# Mutations in an antibody Fv designed against a plant proteasome subunit

The target was 26S proteasome non-ATPase regulatory subunit 8-like protein A from Mesangiospermae.

Target sequence: MDPKLTEVSQLFQRFKTAFLRSDFDTCTTFLSQLKVSLTQFRSLPPLFEDTPNAIRELNLARDIYEHAVVLSVKTEDQDAFERDFFQLKPYYTDAG

Starting Fv, numbered sequentially along each chain: VH: QVQLQESGAGLVKPSETLSLTCGVAGGSISGYFSSWIRQPPGKGLEWIGEIKNRDNTNYNPSLKSRVTISVDTSKSQFSLKLSSVTAADTAVYYCARESDDPLRTPIFAYWGQGTLVTVSS VL: DIQMTQSPSILSASVGDRVTITCRASQSIGIVLAWYQQKPGKAPTLVIYDASTLQSGVPSRFSGTESGTEFTLTISSLQPDDFATYYCQQYGGNLLTFGQGTKLEIK

In silico complex, binder last:
């Protein structure tokens, strides 16, 4: 597996562990790091470039943003909800 | 250096409540998960539960109906109450606190020395 | 819930031996596994975290590896101070679980 994809996947596992513990402050910290790390993947919206791991990158990023939206609901953060939902939408509308 | 110390009664009668307190010195409990872990004599370790604050508490499902963990940040203490005890609850009880590094949580970087609690008539 | 199966339960070895202790997770946990050492009458102490990273102050003869759901603790040249019980602990879920332990005894 690509080293960058592995690193993001491992960080997301730690996010999911914190999420299951309802440790939403820690989730927010990991999410910030995850969003920065996702900028490394050119297969993601809006670029949609054809990369060797495009499908895995897209699936991982969608899963991360789906959790981000749920996190914003759990923390009652309307601004985060709007931002993260905006980022999530292309994975349903344009992944085609 | 973070140091943890358990205190409480070492003998508890069956059906009563086991009650322990962990004092934390040389560091903070605020913003960290603190845990209780037990070890029956000659056996392995069992995580009982953890607390970060009043609204963020997680318990081992096998003990959840009998366990309450609480924290008092002003006293730098957290506590364990285990109700309706039986002989099966005889164990050394440890308090522990997670690592200072959020990327290394939840690992138990700091442990108390342990205290034996015996459940007997 | 994630269960950890640790083997062997008891391991007899001599000073200087290379020893290996294994934990297997019931599902994928990535690298979120720690190893603890416990001497009789003492609290456990952290040896390795994130599957392979040595805790500060731990001798370099200790190492950890992971492959899929299998995690291994290795002591490359056993010293007298290393005779203890070792536990793995997973932190991939909201229930923290330990392996049942491996007692490392002098042969």
């Amino acid at each position: 597996m690509d080293p960058k994809l592995t690193e993001v996947s491992q960080l997301f596992q730690r996010f999911k562990t914190a999420f299951l513990r309802s440790d939403f402050d820690t989730c927010t910290t990991f999410l910030s790091q995850l969003k920065v790390s996702l900028t490394q993947f050119r297969s993601l919206p809006p670029l949609f470039e054809d990369t060797p791991n495009a499908i895995r990158e897209l699936n991982l990023a969608r899963d991360i943003y789906e959790h981000a939206v749920v996190l914003s609901v759990k923390t009652e953060d309307q601004d985060a909800f709007e931002r993260d939902f905006f980022q999530l939408k292309p994975y349903y509308t344009d992944a085609g | 250096q973070v140091q943890l110390q358990e205190s409480g009664a070492g003998l508890v009668k069956p059906s009563e409540t086991l009650s322990l307190t962990c004092g934390v010195a040389g560091g903070s409990i605020s913003g960290y998960f603190s845990s209780w872990i037990r070890q029956p004599p000659g056996k392995g370790l069992e995580w009982i539960g953890e607390i970060k604050n009043r609204d963020n508490t997680n318990y081992n499902p096998s003990l959840k109906s009998r366990v309450t963990i609480s924290v008092d940040t002003s006293k730098s203490q957290f506590s364990l109450k285990l109700s309706s005890v039986t002989a099966a609850d005889t164990a050394v009880y440890y308090c522990a606190r997670e690592s200072d590094d959020p990327l290394r949580t939840p690992i138990f970087a700091y442990w108390g020395q342990g205290t034996l609690v015996t459940v007997s008539s | 819930d994630i269960q950890m199966t640790q083997s062997p339960s008891i391991l007899s070895a001599s000073v200087g031996d290379r020893v290996t202790i294994t934990c297997r997770a019931s599902q994928s946990i990535g690298i979120v596994l720690a190893w603890y050492q416990q001497k009789p009458g003492k609290a456990p102490t952290l040896v390795i975290y994130d599957a392979s990273t040595l805790q500060s102050g731990v001798p370099s003869r200790f190492s950890g590896t992971e492959s899929g759901t299998e995690f291994t603790l290795t002591i490359s040249s056993l010293q007298p101070d290393d005779f203890a019980t070792y536990y793995c602990q997973q932190y991939g879920g909201n229930l923290l679980t330990f392996g049942q332990g491996t007692k490392l005894e002098i042969k």

All structures, and all gains, losses and unchanged outcomes, were estimated by computation rather than measured.

## Candidate 1: L:p.Val32Asp

The mutation L:p.Val32Asp in CDR-L1 was predicted to be helpful (H: and L: mark the binder's heavy and light chains; target residues have no prefix). Valine had only grazed Arg14, whereas aspartate formed a salt bridge with it and both packed against and hydrogen-bonded to Gln13. Matching a carboxylate to this polar, positive patch probably explained the gain. Elsewhere, H:Leu103 traded its backbone hydrogen bond to Arg14 for packing and left Phe30, while L:Ile31 left Gln10. This candidate became the incumbent.

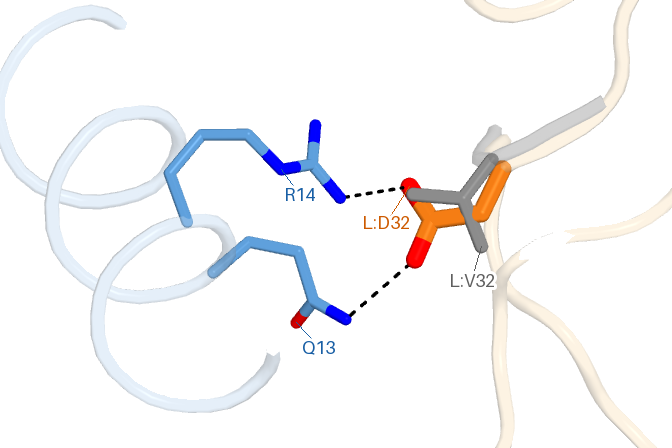
L:p.Val32Asp beside Gln13 and Arg14, with the old binder laid onto the new pose, the old side chain gray, the new one orange and target residues blue. Only one of the repeated predictions is pictured each time, with dashes for its possible hydrogen bonds; a bond that most other predictions lack is treated as absent in the text.

## Candidate 2: H:p.Asn56Tyr

With H:p.Asn56Tyr in CDR-H2, the modelled interaction became much weaker. Asparagine had hydrogen-bonded to the backbone of Ser22 in a target loop. The tyrosine could not be placed reliably, so loss of that bond was only a tentative explanation.

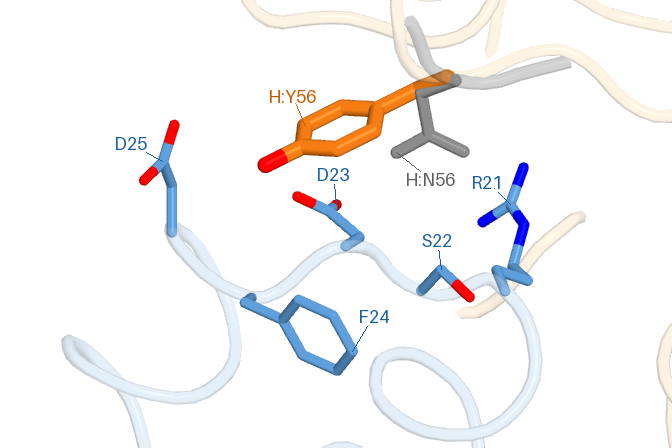
H:p.Asn56Tyr beside the target stretch from Arg21 to Asp25.

## Candidate 3: L:p.Asn94Leu

In CDR-L3, L:p.Asn94Leu strengthened the modelled interaction and was carried forward. Asparagine had rested against Leu20 alone, while leucine also reached Arg21. Its size and nonpolar character plausibly suited the surface formed by Leu20 and the aliphatic part of the arginine.

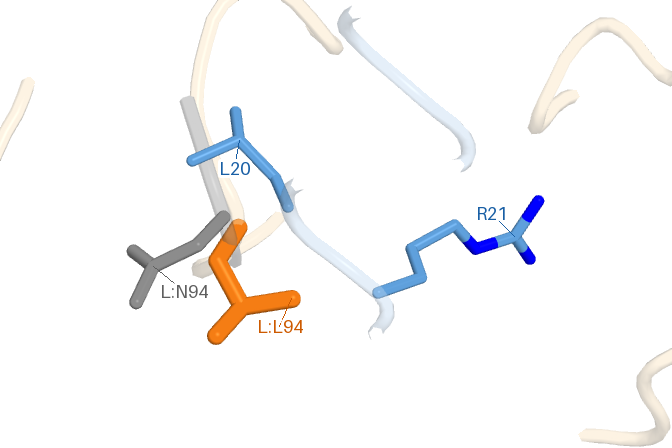
L:p.Asn94Leu with Leu20 and Arg21.

## Candidate 4: L:p.Leu94Val

Shortening the same side chain through L:p.Leu94Val was predicted to be harmful. Valine still packed against Leu20 and Arg21, so the contacts alone did not explain the decline. Its shorter, β-branched shape may have fitted less closely.

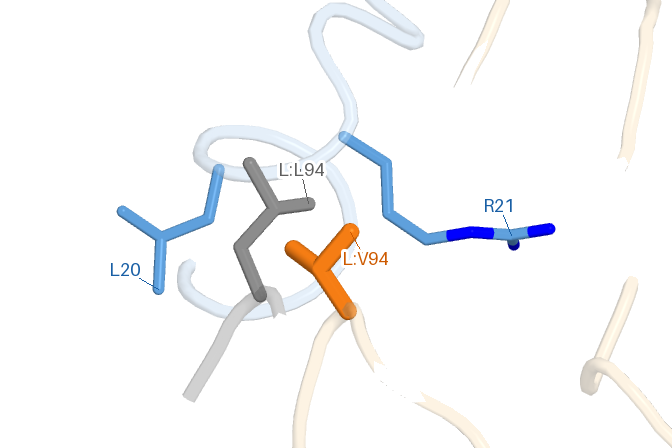
L:p.Leu94Val next to Leu20 and Arg21.

## Candidate 5: H:p.Pro102Gly

The CDR-H3 mutation H:p.Pro102Gly was predicted to be harmless, but brought no advantage and was not kept. Both residues merely brushed Phe30, suggesting that the proline ring contributed little to the interface.

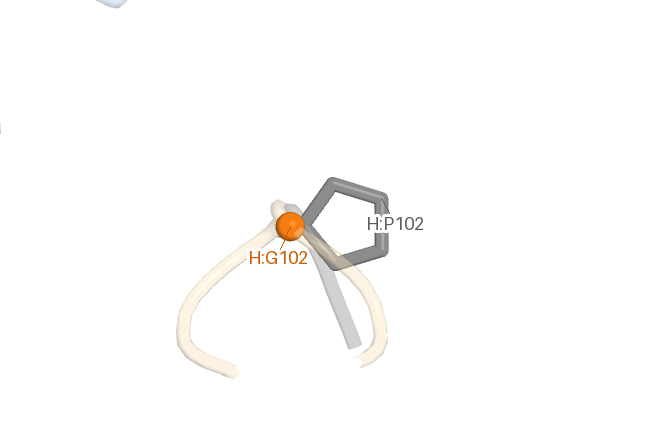
H:p.Pro102Gly, with no target residue near enough to be drawn.

## Candidate 6: L:p.Leu94Gln

A weaker modelled interaction followed L:p.Leu94Gln. Glutamine preserved the packing against Leu20 but not Arg21, resembling the original asparagine. Taken with valine, this suggested that the position needed both reach and hydrophobicity. The incumbent retained leucine.

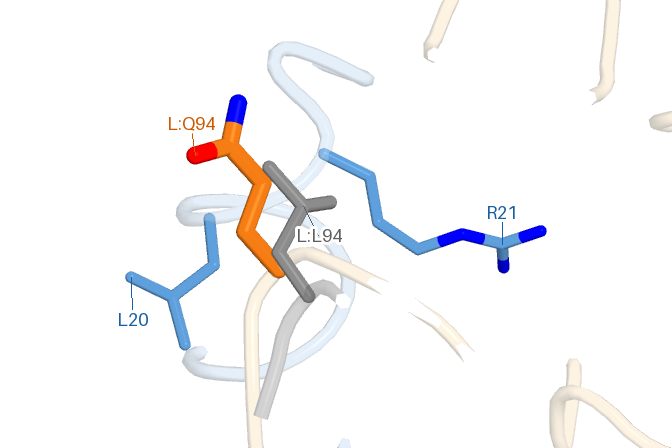
L:p.Leu94Gln alongside Leu20 and Arg21.

## Candidate 7: H:p.Phe33Val and L:p.Asp32Glu

Together, H:p.Phe33Val in CDR-H1 and L:p.Asp32Glu in CDR-L1 were predicted to be harmful. Phenylalanine had lain against Arg21 and Asp23, whereas valine scarcely reached Asp23. Glutamate replaced aspartate's Gln13 hydrogen bond and Arg14 salt bridge with packing against Arg14 and Thr17 and a hydrogen bond to Thr17.

Arg21 gained hydrogen bonds to the backbones of L:Gly93 and L:Leu94 but lost its salt bridge to H:Glu98, and H:Pro106 left Thr17. The effects of the two mutations could not be separated, and neither was kept.

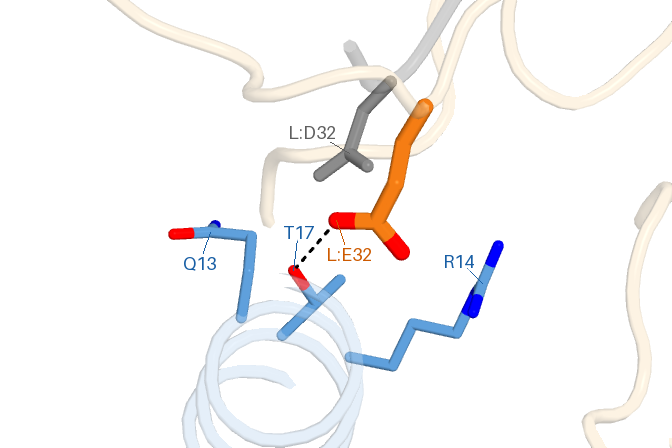
L:p.Asp32Glu with Gln13, Arg14 and Thr17, the old binder superimposed on the new pose.

## Candidate 8: H:p.Asn56Phe

H:p.Asn56Phe made the modelled interaction far weaker. The ring packed against Ser22 but could not reproduce asparagine's hydrogen bond to its backbone. Since tyrosine had fared similarly, this target loop appeared to prefer a compact polar partner to an aromatic one.

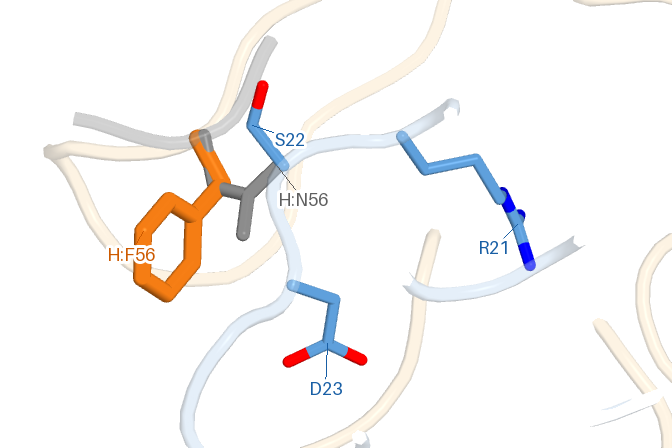
H:p.Asn56Phe near Arg21, Ser22 and Asp23.

## Candidate 9: H:p.Phe33Leu

The single mutation H:p.Phe33Leu was predicted to be very harmful. Leucine held no lasting target contact where phenylalanine had covered Arg21 and Asp23. As in the candidate with valine here, Arg21 lost its salt bridge to H:Glu98 and bonded to the backbone of L:Gly93. The flat ring may therefore have helped position the arginine.

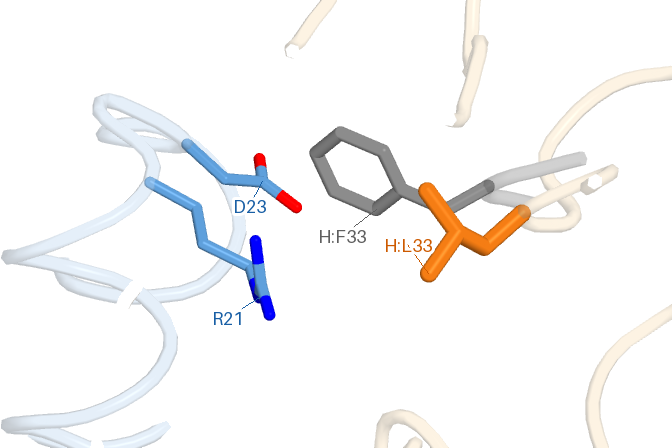
H:p.Phe33Leu with Arg21 and Asp23.

## Candidate 10: H:p.Pro106Gly

The modelled interaction weakened with H:p.Pro106Gly in CDR-H3. Proline had packed against Thr17 and Arg21, while glycine only skimmed Arg21. New hydrogen bonds joined H:Thr105 to Arg21 and the L:Gly92 backbone to Thr17. However, the H:Glu98 salt bridge to Arg21, H:Leu103 packing against Arg14 and the L:Asp32 bond to Gln13 disappeared, and H:Arg104 approached the like-charged Arg14. Such widespread change suggested that proline also held the loop in shape.

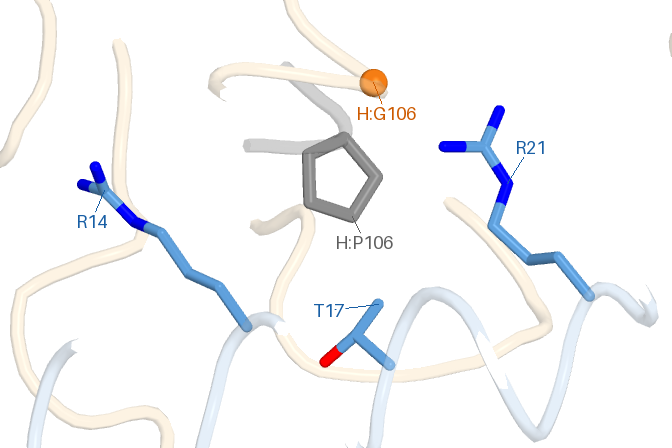
H:p.Pro106Gly with Arg14, Thr17 and Arg21.

## Candidate 11: L:p.Gly93Arg

Introducing L:p.Gly93Arg into CDR-L3 was predicted to be harmful. A marginal contact with Leu20 gave way to an equally marginal one with Gln13, which left the result unexplained. Added bulk or positive charge near the target's arginines may have been unfavorable.

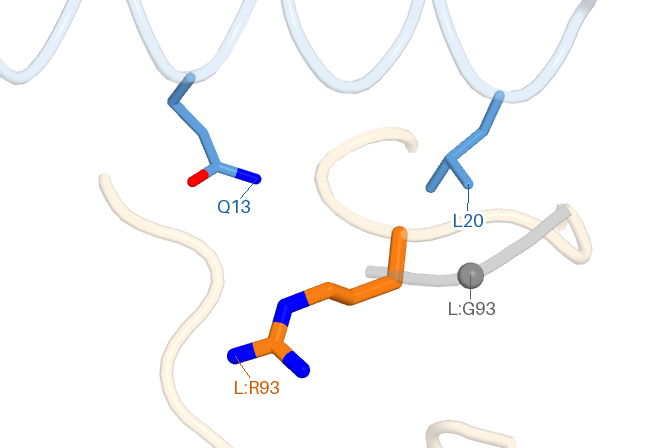
L:p.Gly93Arg with Gln13 and Leu20.

## Candidate 12: H:p.Asn58Glu

After H:p.Asn58Glu in CDR-H2, the modelled interaction was much weaker. Asparagine had hydrogen-bonded to the Arg21 backbone in the starting design, although it touched that residue only lightly in the incumbent. Glutamate found no stable partner, and L:Asp32 lost its bond to Gln13. These modest changes hardly accounted for so large a drop; an unpaired charge near the binder's other glutamates possibly contributed.

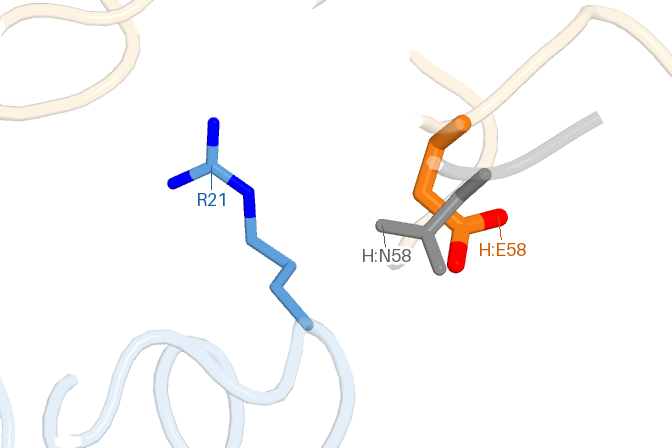
H:p.Asn58Glu near Arg21.

## Candidate 13: H:p.Thr105Tyr and L:p.Ile31Leu

The combination of H:p.Thr105Tyr in CDR-H3 and L:p.Ile31Leu in CDR-L1 was predicted to be helpful, and both entered the incumbent. Tyrosine packed against Arg14, which threonine had hardly reached, although L:Asp50 lost its salt bridge to that arginine. Neither L:Ile31 nor L:Leu31 engaged the target consistently. Aromatic packing against arginine was a plausible source of the gain, but neither mutation was examined alone.

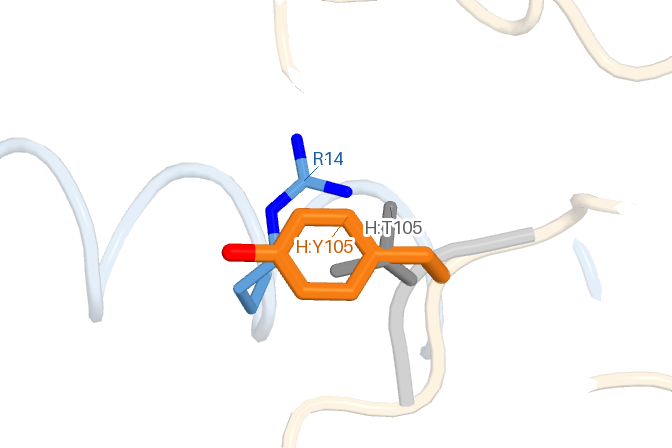
H:p.Thr105Tyr beside Arg14.

## Candidate 14: H:p.Leu103Tyr

H:p.Leu103Tyr in CDR-H3 left the modelled interaction essentially unchanged. Tyrosine kept the packing that leucine made against Arg14 and Phe30 in the incumbent and added Leu11. The site apparently had room for a ring without rewarding it, and leucine stayed.

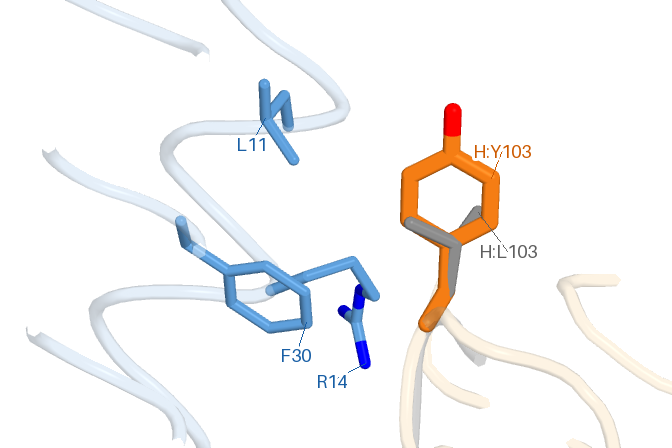
H:p.Leu103Tyr with Leu11, Arg14 and Phe30.

## Candidate 15: H:p.Arg104Glu and H:p.Pro106Ala

The CDR-H3 pair H:p.Arg104Glu and H:p.Pro106Ala was predicted to be strongly harmful. Glutamate gave up arginine's packing against Thr26, and alanine retained only a faint contact with Arg21 where proline had packed against it and Thr17. H:Tyr105 moved from Arg14 to Thr17 and Ala18, H:Leu103 exchanged Arg14 packing for a backbone hydrogen bond, and the H:Glu98 salt bridge to Arg21 broke. That break echoed H:p.Pro106Gly, hinting at a role for the missing proline, but the share due to the charge reversal remained unknown.

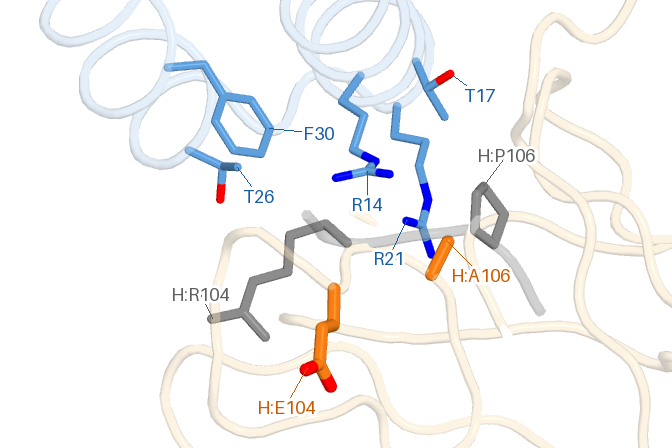
H:p.Pro106Ala and H:p.Arg104Glu with Arg14, Thr17, Arg21, Thr26 and Phe30.

## Final design: L:p.Ile31Leu, L:p.Val32Asp, L:p.Asn94Leu and H:p.Thr105Tyr

Candidate 13, which included the mutations of candidates 1 and 3, ranked best overall. Its modelled interaction was far stronger than that of the starting design, and its interface was predicted with confidence.

Final Fv: VH: QVQLQESGAGLVKPSETLSLTCGVAGGSISGYFSSWIRQPPGKGLEWIGEIKNRDNTNYNPSLKSRVTISVDTSKSQFSLKLSSVTAADTAVYYCARESDDPLRYPIFAYWGQGTLVTVSS VL: DIQMTQSPSILSASVGDRVTITCRASQSIGLDLAWYQQKPGKAPTLVIYDASTLQSGVPSRFSGTESGTEFTLTISSLQPDDFATYYCQQYGGLLLTFGQGTKLEIK

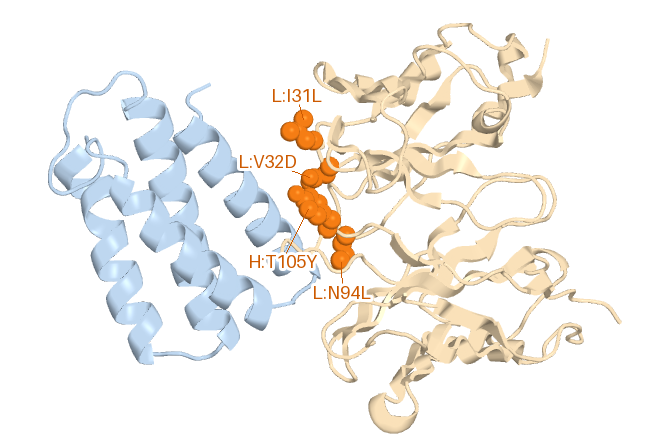
The final complex, with the target pale blue, the binder pale orange and side chains that differ from the start as orange spheres.

The predictions favored a binder organized around two target arginines. Arg21 was paired with the acidic H:Glu50 and H:Glu98 and surrounded by an aromatic H:Phe33, a rigid H:Pro106 and a sufficiently long, nonpolar L:Leu94. Arg14 was best served by the short acid L:Asp32, which also bonded to Gln13, with packing from H:Tyr105 and H:Leu103, the latter replaceable by tyrosine. At the target loop, the small polar H:Asn56 bonded to the Ser22 backbone and the basic H:Lys52 paired with Asp23.

The predictions disfavored replacing H:Asn56 with aromatics, H:Phe33 with aliphatics, H:Pro106 with smaller, more flexible residues, or L:Leu94 with shorter or polar ones. They also argued against glutamate in place of H:Asn58 and arginine in place of L:Gly93. Every candidate that lost the salt bridge between H:Glu98 and Arg21 was predicted to be weaker, whatever contacts it gained.